Minibinder variants against an archaeal bis(5'-nucleosyl)-tetraphosphatase

The binder covers an exposed β-strand and the neighbouring helix of the target, an archaeal bis(5'-nucleosyl)-tetraphosphatase (asymmetrical). All structures and changes in binding described here are computed, not measured.

Target sequence: MLFALRERPSTFASSRHDHQGDRAGRRMETSCGVVLVNCGTVLLLQYPQGHWDLPKGHVEDSDADHMATVRRELHEETGIVDLKFVGGFAYRTSYSYHHKGKRRDKEVHWYLGETDEITVQLSKEHRGYLWLPWDQALEFVTHDETRGVLHAALGAAPHLA

Starting binder, 63 residues: MKEFKELETDKYKAKYKRLKKGKNVADIISKDGTKQIKAAFKDGSEKKTKKELKKILKKLEKQ

The two are predicted to dock like this:
């Protein structure tokens, strides 16, 4: 009974009503990623298992906010530092699964940005990259939730296509 | 080593080469002239690059 949740662009987080201590068995893994656009094309990275996906990475304690996470992860993964966020776009994906009897929750906060910097210096983790038109990027991404992110970004900023 | 090699499918033409720092680059252009894709792959043999490009071209051809 798993399904991808598509949330409205809002940061209205469900509150924890009882925070007198950490609850065993509940974990939230938070990452941030970016739909990065140059001249009508979107950047995809080839991950070690061979699939294609958007740049993203885990939030770290040293990150000032989620946009800082995006800038740090993009630089680490690609060497790109020229990133201009498109204001007003923020999108959250999430899902839950069980692993060894424990529920695990994952979320990704997605942003949209532009760059004039197309040269990519891949990290050791990634096998390759593609800059490709949006319609082809939709077919290349592995996860339906990531495909949903691309659809949402295209709807918010069609002039970038 | 500066010469491009080519792969061709019904809908696409790709030119690729190995750069001296172990980077393999490719430009893929649709034959109808409407699409351009840029690709690169980490340090590997020309044979490995050709294999990865064939996978990409196969996926593009189906779309």

At the start, the binder's fourth strand pairs backbone to backbone with target R127, Y129 and W131, while its helix lies against target Q136 and F140. Each variant is built on and compared with the parent, the best design so far. Swaps always refer to binder residues.

1. Q63I on the binder: predicted binding is up on the starting design. The glutamine at the binder's C-terminus rests on target E139, and isoleucine reaches target Q136 as well. A nonpolar side chain may cover this part of the target helix better, although binder I37, F41 and L60 lose contact with target P133, W52 and Q136, respectively. This variant becomes the parent.

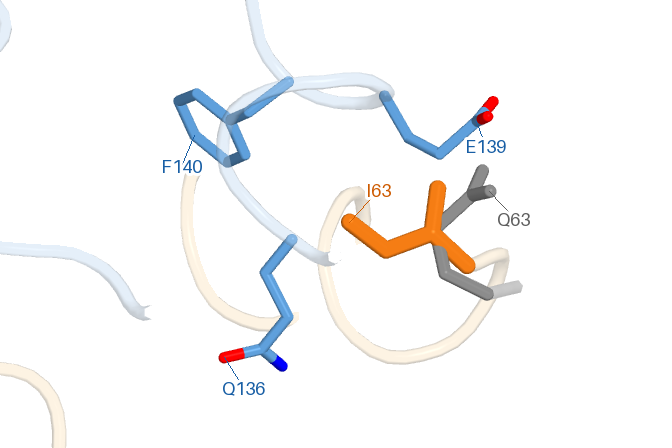
Q63I beside target Q136, E139 and F140, with the old side chain gray, the new one orange and target residues blue. Dashes in these pictures mark polar contacts in a single prediction; the discussion ignores those that don't recur across predictions.

2. Here A39G is examined, and predicted binding is enhanced by it. Alanine and glycine alike only graze target Y129 and L130 from the pairing strand. Elsewhere, binder I37 gains target L130 and binder I63 gains target F140, while binder K38 stops packing on target I118 and W131. Removing the methyl group may let the binder settle closer to the hydrophobic surface. A39G is carried forward.

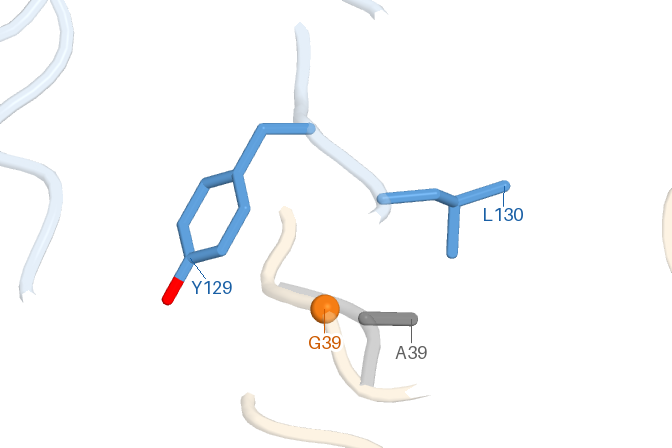
A39G beside target Y129 and L130.

3. The model suggests that Y12R greatly loosens binding relative to the parent. The tyrosine, on the binder's second strand, hydrogen-bonds to target Q136, whereas the arginine variant has no reliable placement on the target. Arginine can also donate hydrogen bonds, so the ring's shape and rigidity may be what is missed. Y12 stays.

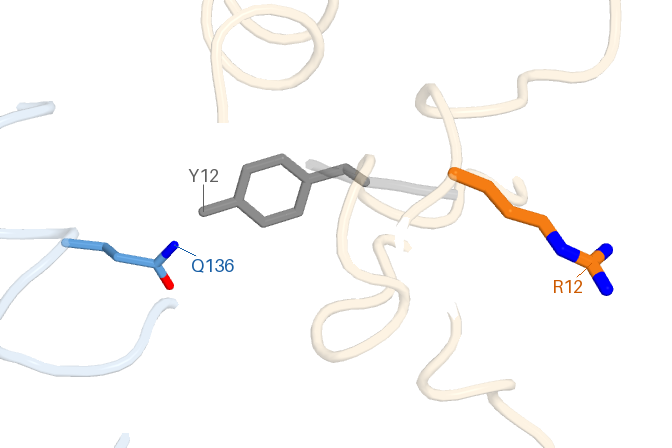
Y12R near target Q136, with the variant laid onto the earlier design's pose.

4. I28L+K38Q+G39L+F41W: a much worse binder in the prediction. In the parent, binder I28 has no steady target contact, K38 pairs with the backbone of target W131, and G39 and F41 touch the target only lightly. The variant yields no trustworthy complex. Extra bulk along the pairing strand is a plausible cause, but no single swap can be blamed, and none is kept.

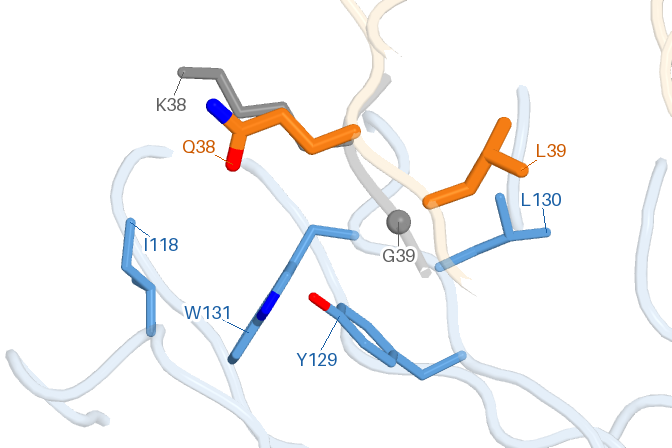
The K38Q and G39L swaps beside target I118, Y129, L130 and W131.

5. Summary for K35T+G39I+K42R+E52Q: a large predicted setback. The parent has salt bridges from binder K35 to target D135 and from binder E52 to target R127, and binder K42 hydrogen-bonds to the backbone of target S123 and R127. The variant cannot be placed with confidence. It removes the binder's charge from both bridges and puts a branched side chain at 39, any of which could contribute. The parent stands.

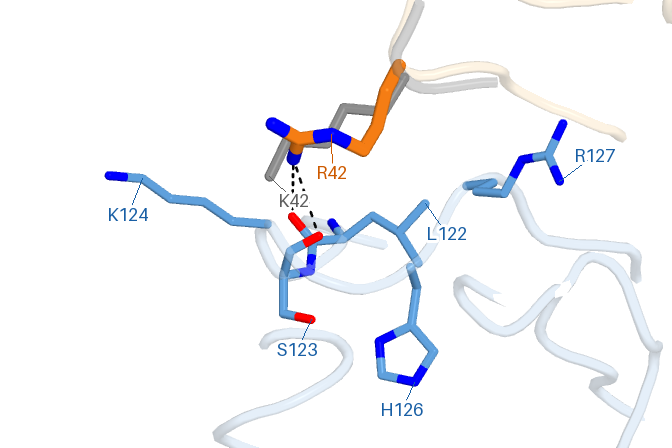
The K42R swap beside target L122, S123, K124, H126 and R127.

6. K38W likely leaves the binder neither tighter nor looser than the parent. Tryptophan keeps the lysine's backbone hydrogen bond to target W131 and adds packing on target I118, Y129 and W131. Binder E52 also gains a hydrogen bond to target Q46. These additions bring no predicted benefit, suggesting that position 38 contributes mainly through its backbone. The swap is not kept.

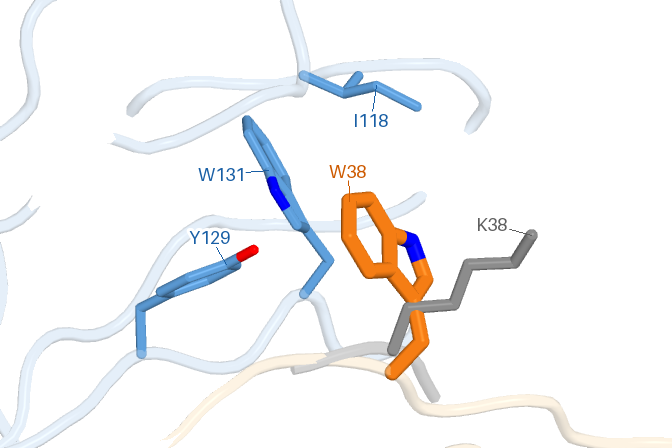
K38W beside target I118, Y129 and W131.

7. I37L on the binder: predicted binding is sharply down on the parent. From the pairing strand, isoleucine packs on target L130 and L132, while leucine shifts to L132 and P133. Binder K35 loses target P133 and binder I63 loses target F140, though binder K42 gains packing on target S123. The two side chains are equal in size, so shape probably matters here. I37 stays.

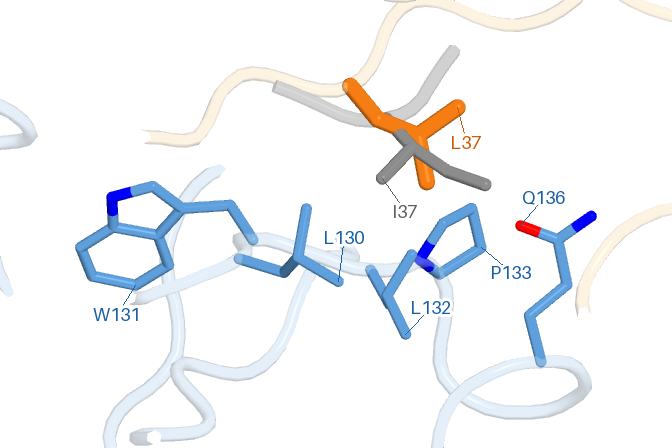
I37L beside target L130, W131, L132, P133 and Q136.

8. Here I37T is examined, and predicted binding is greatly diminished by it. Threonine still touches target L130 and L132 and adds a hydrogen bond to target Q136, on which binder L60 now packs too. The contacts alone do not explain the drop. Threonine is β-branched like isoleucine but smaller and polar, so the site appears to need both isoleucine's shape and its nonpolar bulk. The parent is unchanged.

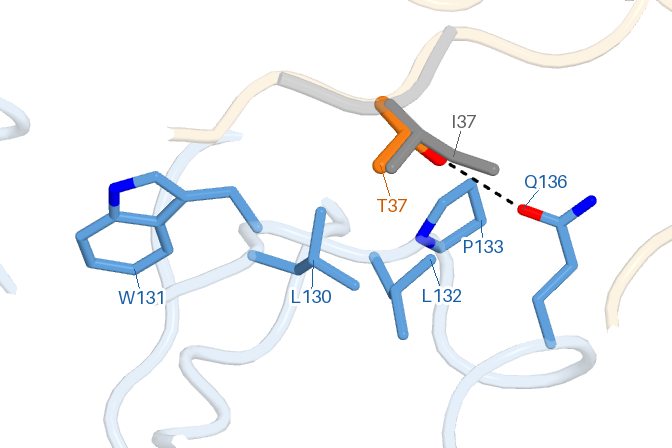
I37T beside target L130, W131, L132, P133 and Q136.

9. The modelled complex suggests that F41W loosens binding relative to the parent. Phenylalanine, late in the pairing strand, brushes target W52, R127 and G128, and tryptophan brushes only R127 and G128. Binder K55 also ends up near target R127, putting like charges together. The larger ring may disturb this end of the interface without finding a pocket. It is not kept.

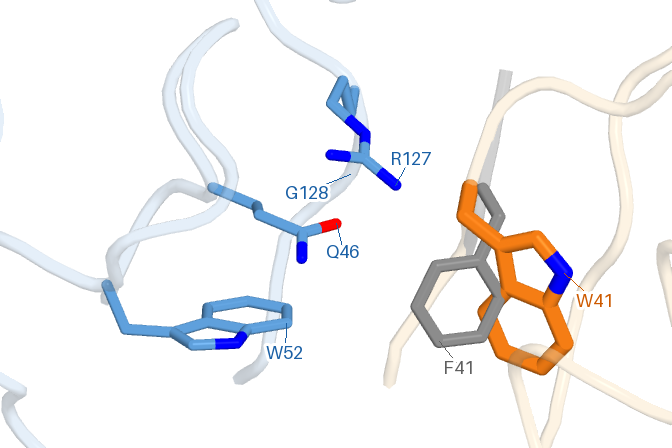
F41W beside target Q46, W52, R127 and G128.

10. K38E+A40L+K59E+L60F: a far worse binder by prediction. In the parent, binder K38 and A40 pair with target W131 and Y129, while K59 and L60 on the binder's helix pack on target F140. No dependable pose emerges for the variant. Strand and helix change together, with charge reversals and added bulk, so the cause cannot be isolated. All the swaps are dropped.

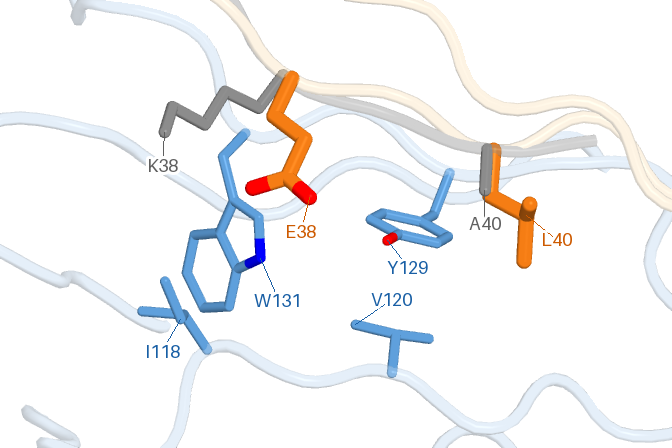
The A40L and K38E swaps beside target I118, V120, Y129 and W131.

11. Summary for K59M: a neutral change in predicted binding. The helix lysine packs on target F140 and hydrogen-bonds to its backbone, whereas methionine keeps only the packing. A long side chain against the ring therefore seems sufficient, or its greater hydrophobicity offsets the lost bond. The parent retains K59.

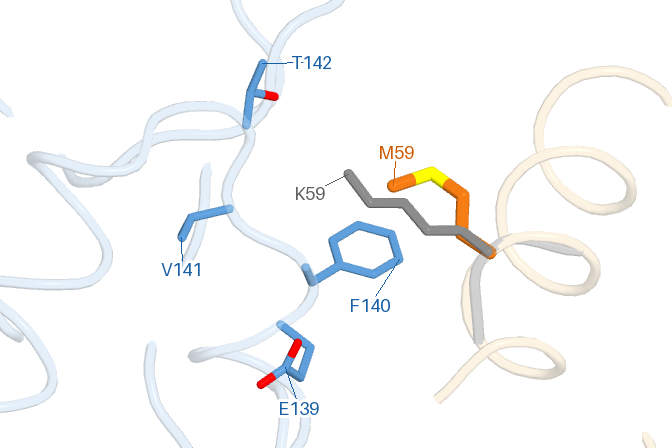
K59M beside target E139, F140, V141 and T142.

12. F41Y likely makes the binder looser than the parent. Tyrosine packs on target R127, replacing phenylalanine's faint contacts with target W52, R127 and G128. The added hydroxyl finds no hydrogen-bond partner on the target. As with tryptophan, enlarging this side chain appears unhelpful, and the swap is dropped.

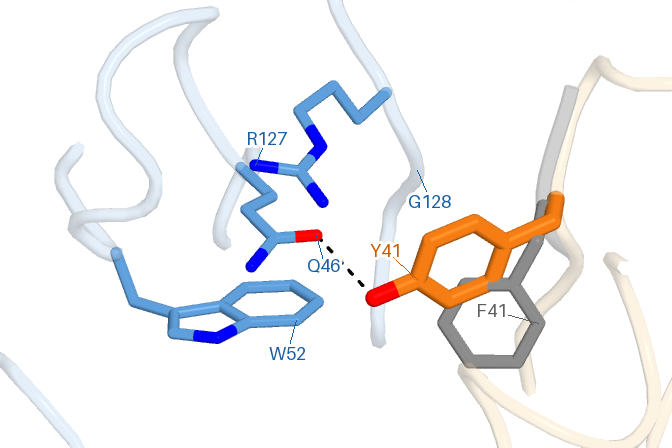
F41Y beside target Q46, W52, R127 and G128.

13. K35N+I37Y+I56L+I63K on the binder: predicted binding is far below the parent's. In the parent, binder K35 bridges to target D135, I37 packs on target L130 and L132, I56 on target W52, L130 and F140, and I63 on target E139 and F140. The model finds no convincing arrangement for the variant. The sensitivity of position 37 makes I37Y a suspect, but it is not tested alone. Nothing is carried forward.

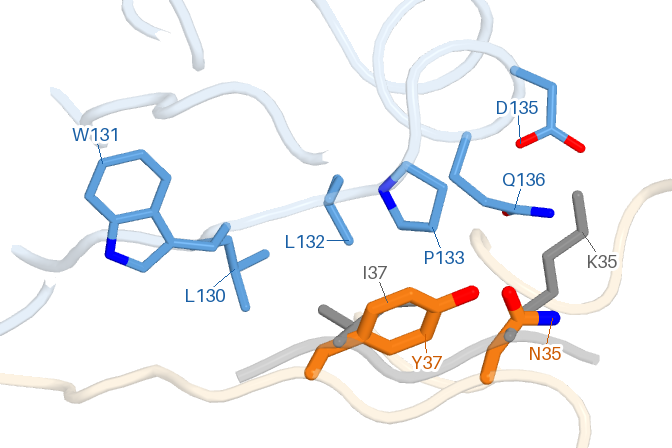
The I37Y and K35N swaps beside target L130, W131, L132, P133, D135 and Q136.

14. Here A40L is examined, and predicted binding is diminished by it. Both alanine and leucine pair with the backbone of target Y129 and pack on that residue, so the contacts do not account for the loss. Leucine may simply be too bulky to sit comfortably where the strands meet. A40 stays.

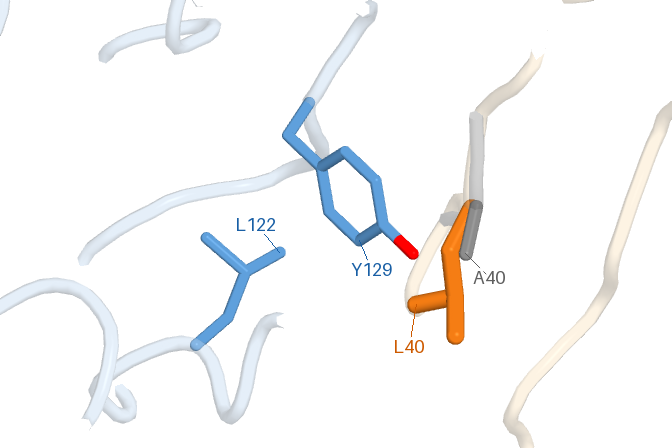
A40L beside target L122 and Y129.

15. The modelled complex suggests that A26L+K35R+F41L+K42A tightens binding relative to the parent. Binder L26, on the third strand, grazes target L130, where alanine had no steady contact. Binder R35 keeps the salt bridge to target D135 and the packing on Q136, but leaves P133. Binder L41 lightly touches target Q46 instead of W52, still brushing R127 and G128. Binder A42 gives up the lysine's contacts with target L122 and S123, but keeps the backbone bond to target R127 and now packs on it. Smaller side chains may ease the fit at the strand's end, though no swap can be credited individually. This variant becomes the parent.

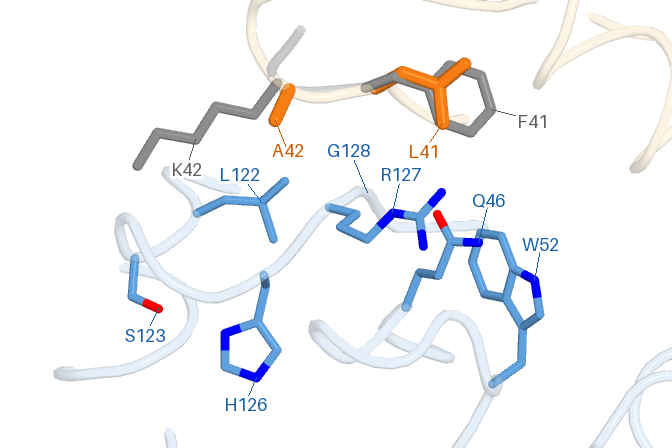
The K42A and F41L swaps beside target Q46, W52, L122, S123, H126, R127 and G128.

16. K38P: essentially no change in predicted binding. Proline keeps the lysine's backbone hydrogen bond to target W131 and adds packing on that residue. Since proline has no amide hydrogen, the bond presumably uses its carbonyl. As with K38W, the backbone seems to matter more than the side chain. The parent retains K38.

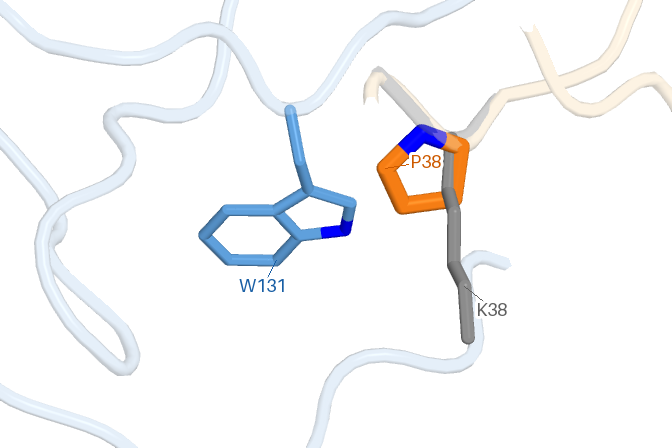
K38P beside target W131.

The best design is variant 15, which carries A26L+K35R+A39G+F41L+K42A+Q63I. Its complex is modelled with confidence, and it is predicted to bind far better than the starting design.

Final binder: MKEFKELETDKYKAKYKRLKKGKNVLDIISKDGTRQIKGALADGSEKKTKKELKKILKKLEKI

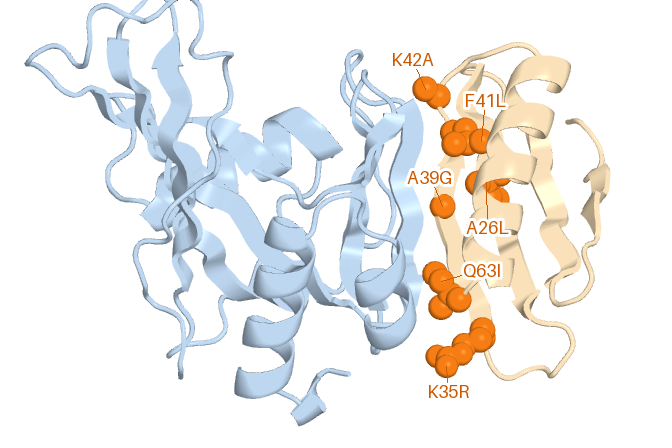
The whole final complex, with the target pale blue, the binder pale orange and side chains that differ from the start as orange spheres.

Against this target, the predictions favor a binder strand whose positions 38, 40 and 42 pair with the backbone of target W131, Y129 and R127. Binder position 38 tolerates lysine, tryptophan or proline, but its neighbours do best small: glycine at 39 and alanine at 40. The best design also has leucine at 41 and alanine at 42, though neither is tested alone.

Beside that strand, the predictions favor nonpolar cover for target L130, L132 and F140. Binder I37 is especially sensitive to replacement. Binder I56, L60 and I63 supply further packing, and lysine or methionine serves at 59. Around this patch, the best design keeps hydrogen bonds from binder Y12 to target Q136 and from binder K23 to the backbone of target V120. It also sets a positive side chain at binder 35 against target D135 and a negative one at binder 52 against target R127, although neither salt bridge is tested in isolation.

The predictions argue against arginine at binder position 12, leucine or threonine at 37, leucine at 40, and tyrosine or tryptophan at 41. Bulky residues at 39 appear only in combinations that fare badly, and extra contacts alone do not guarantee better predicted binding.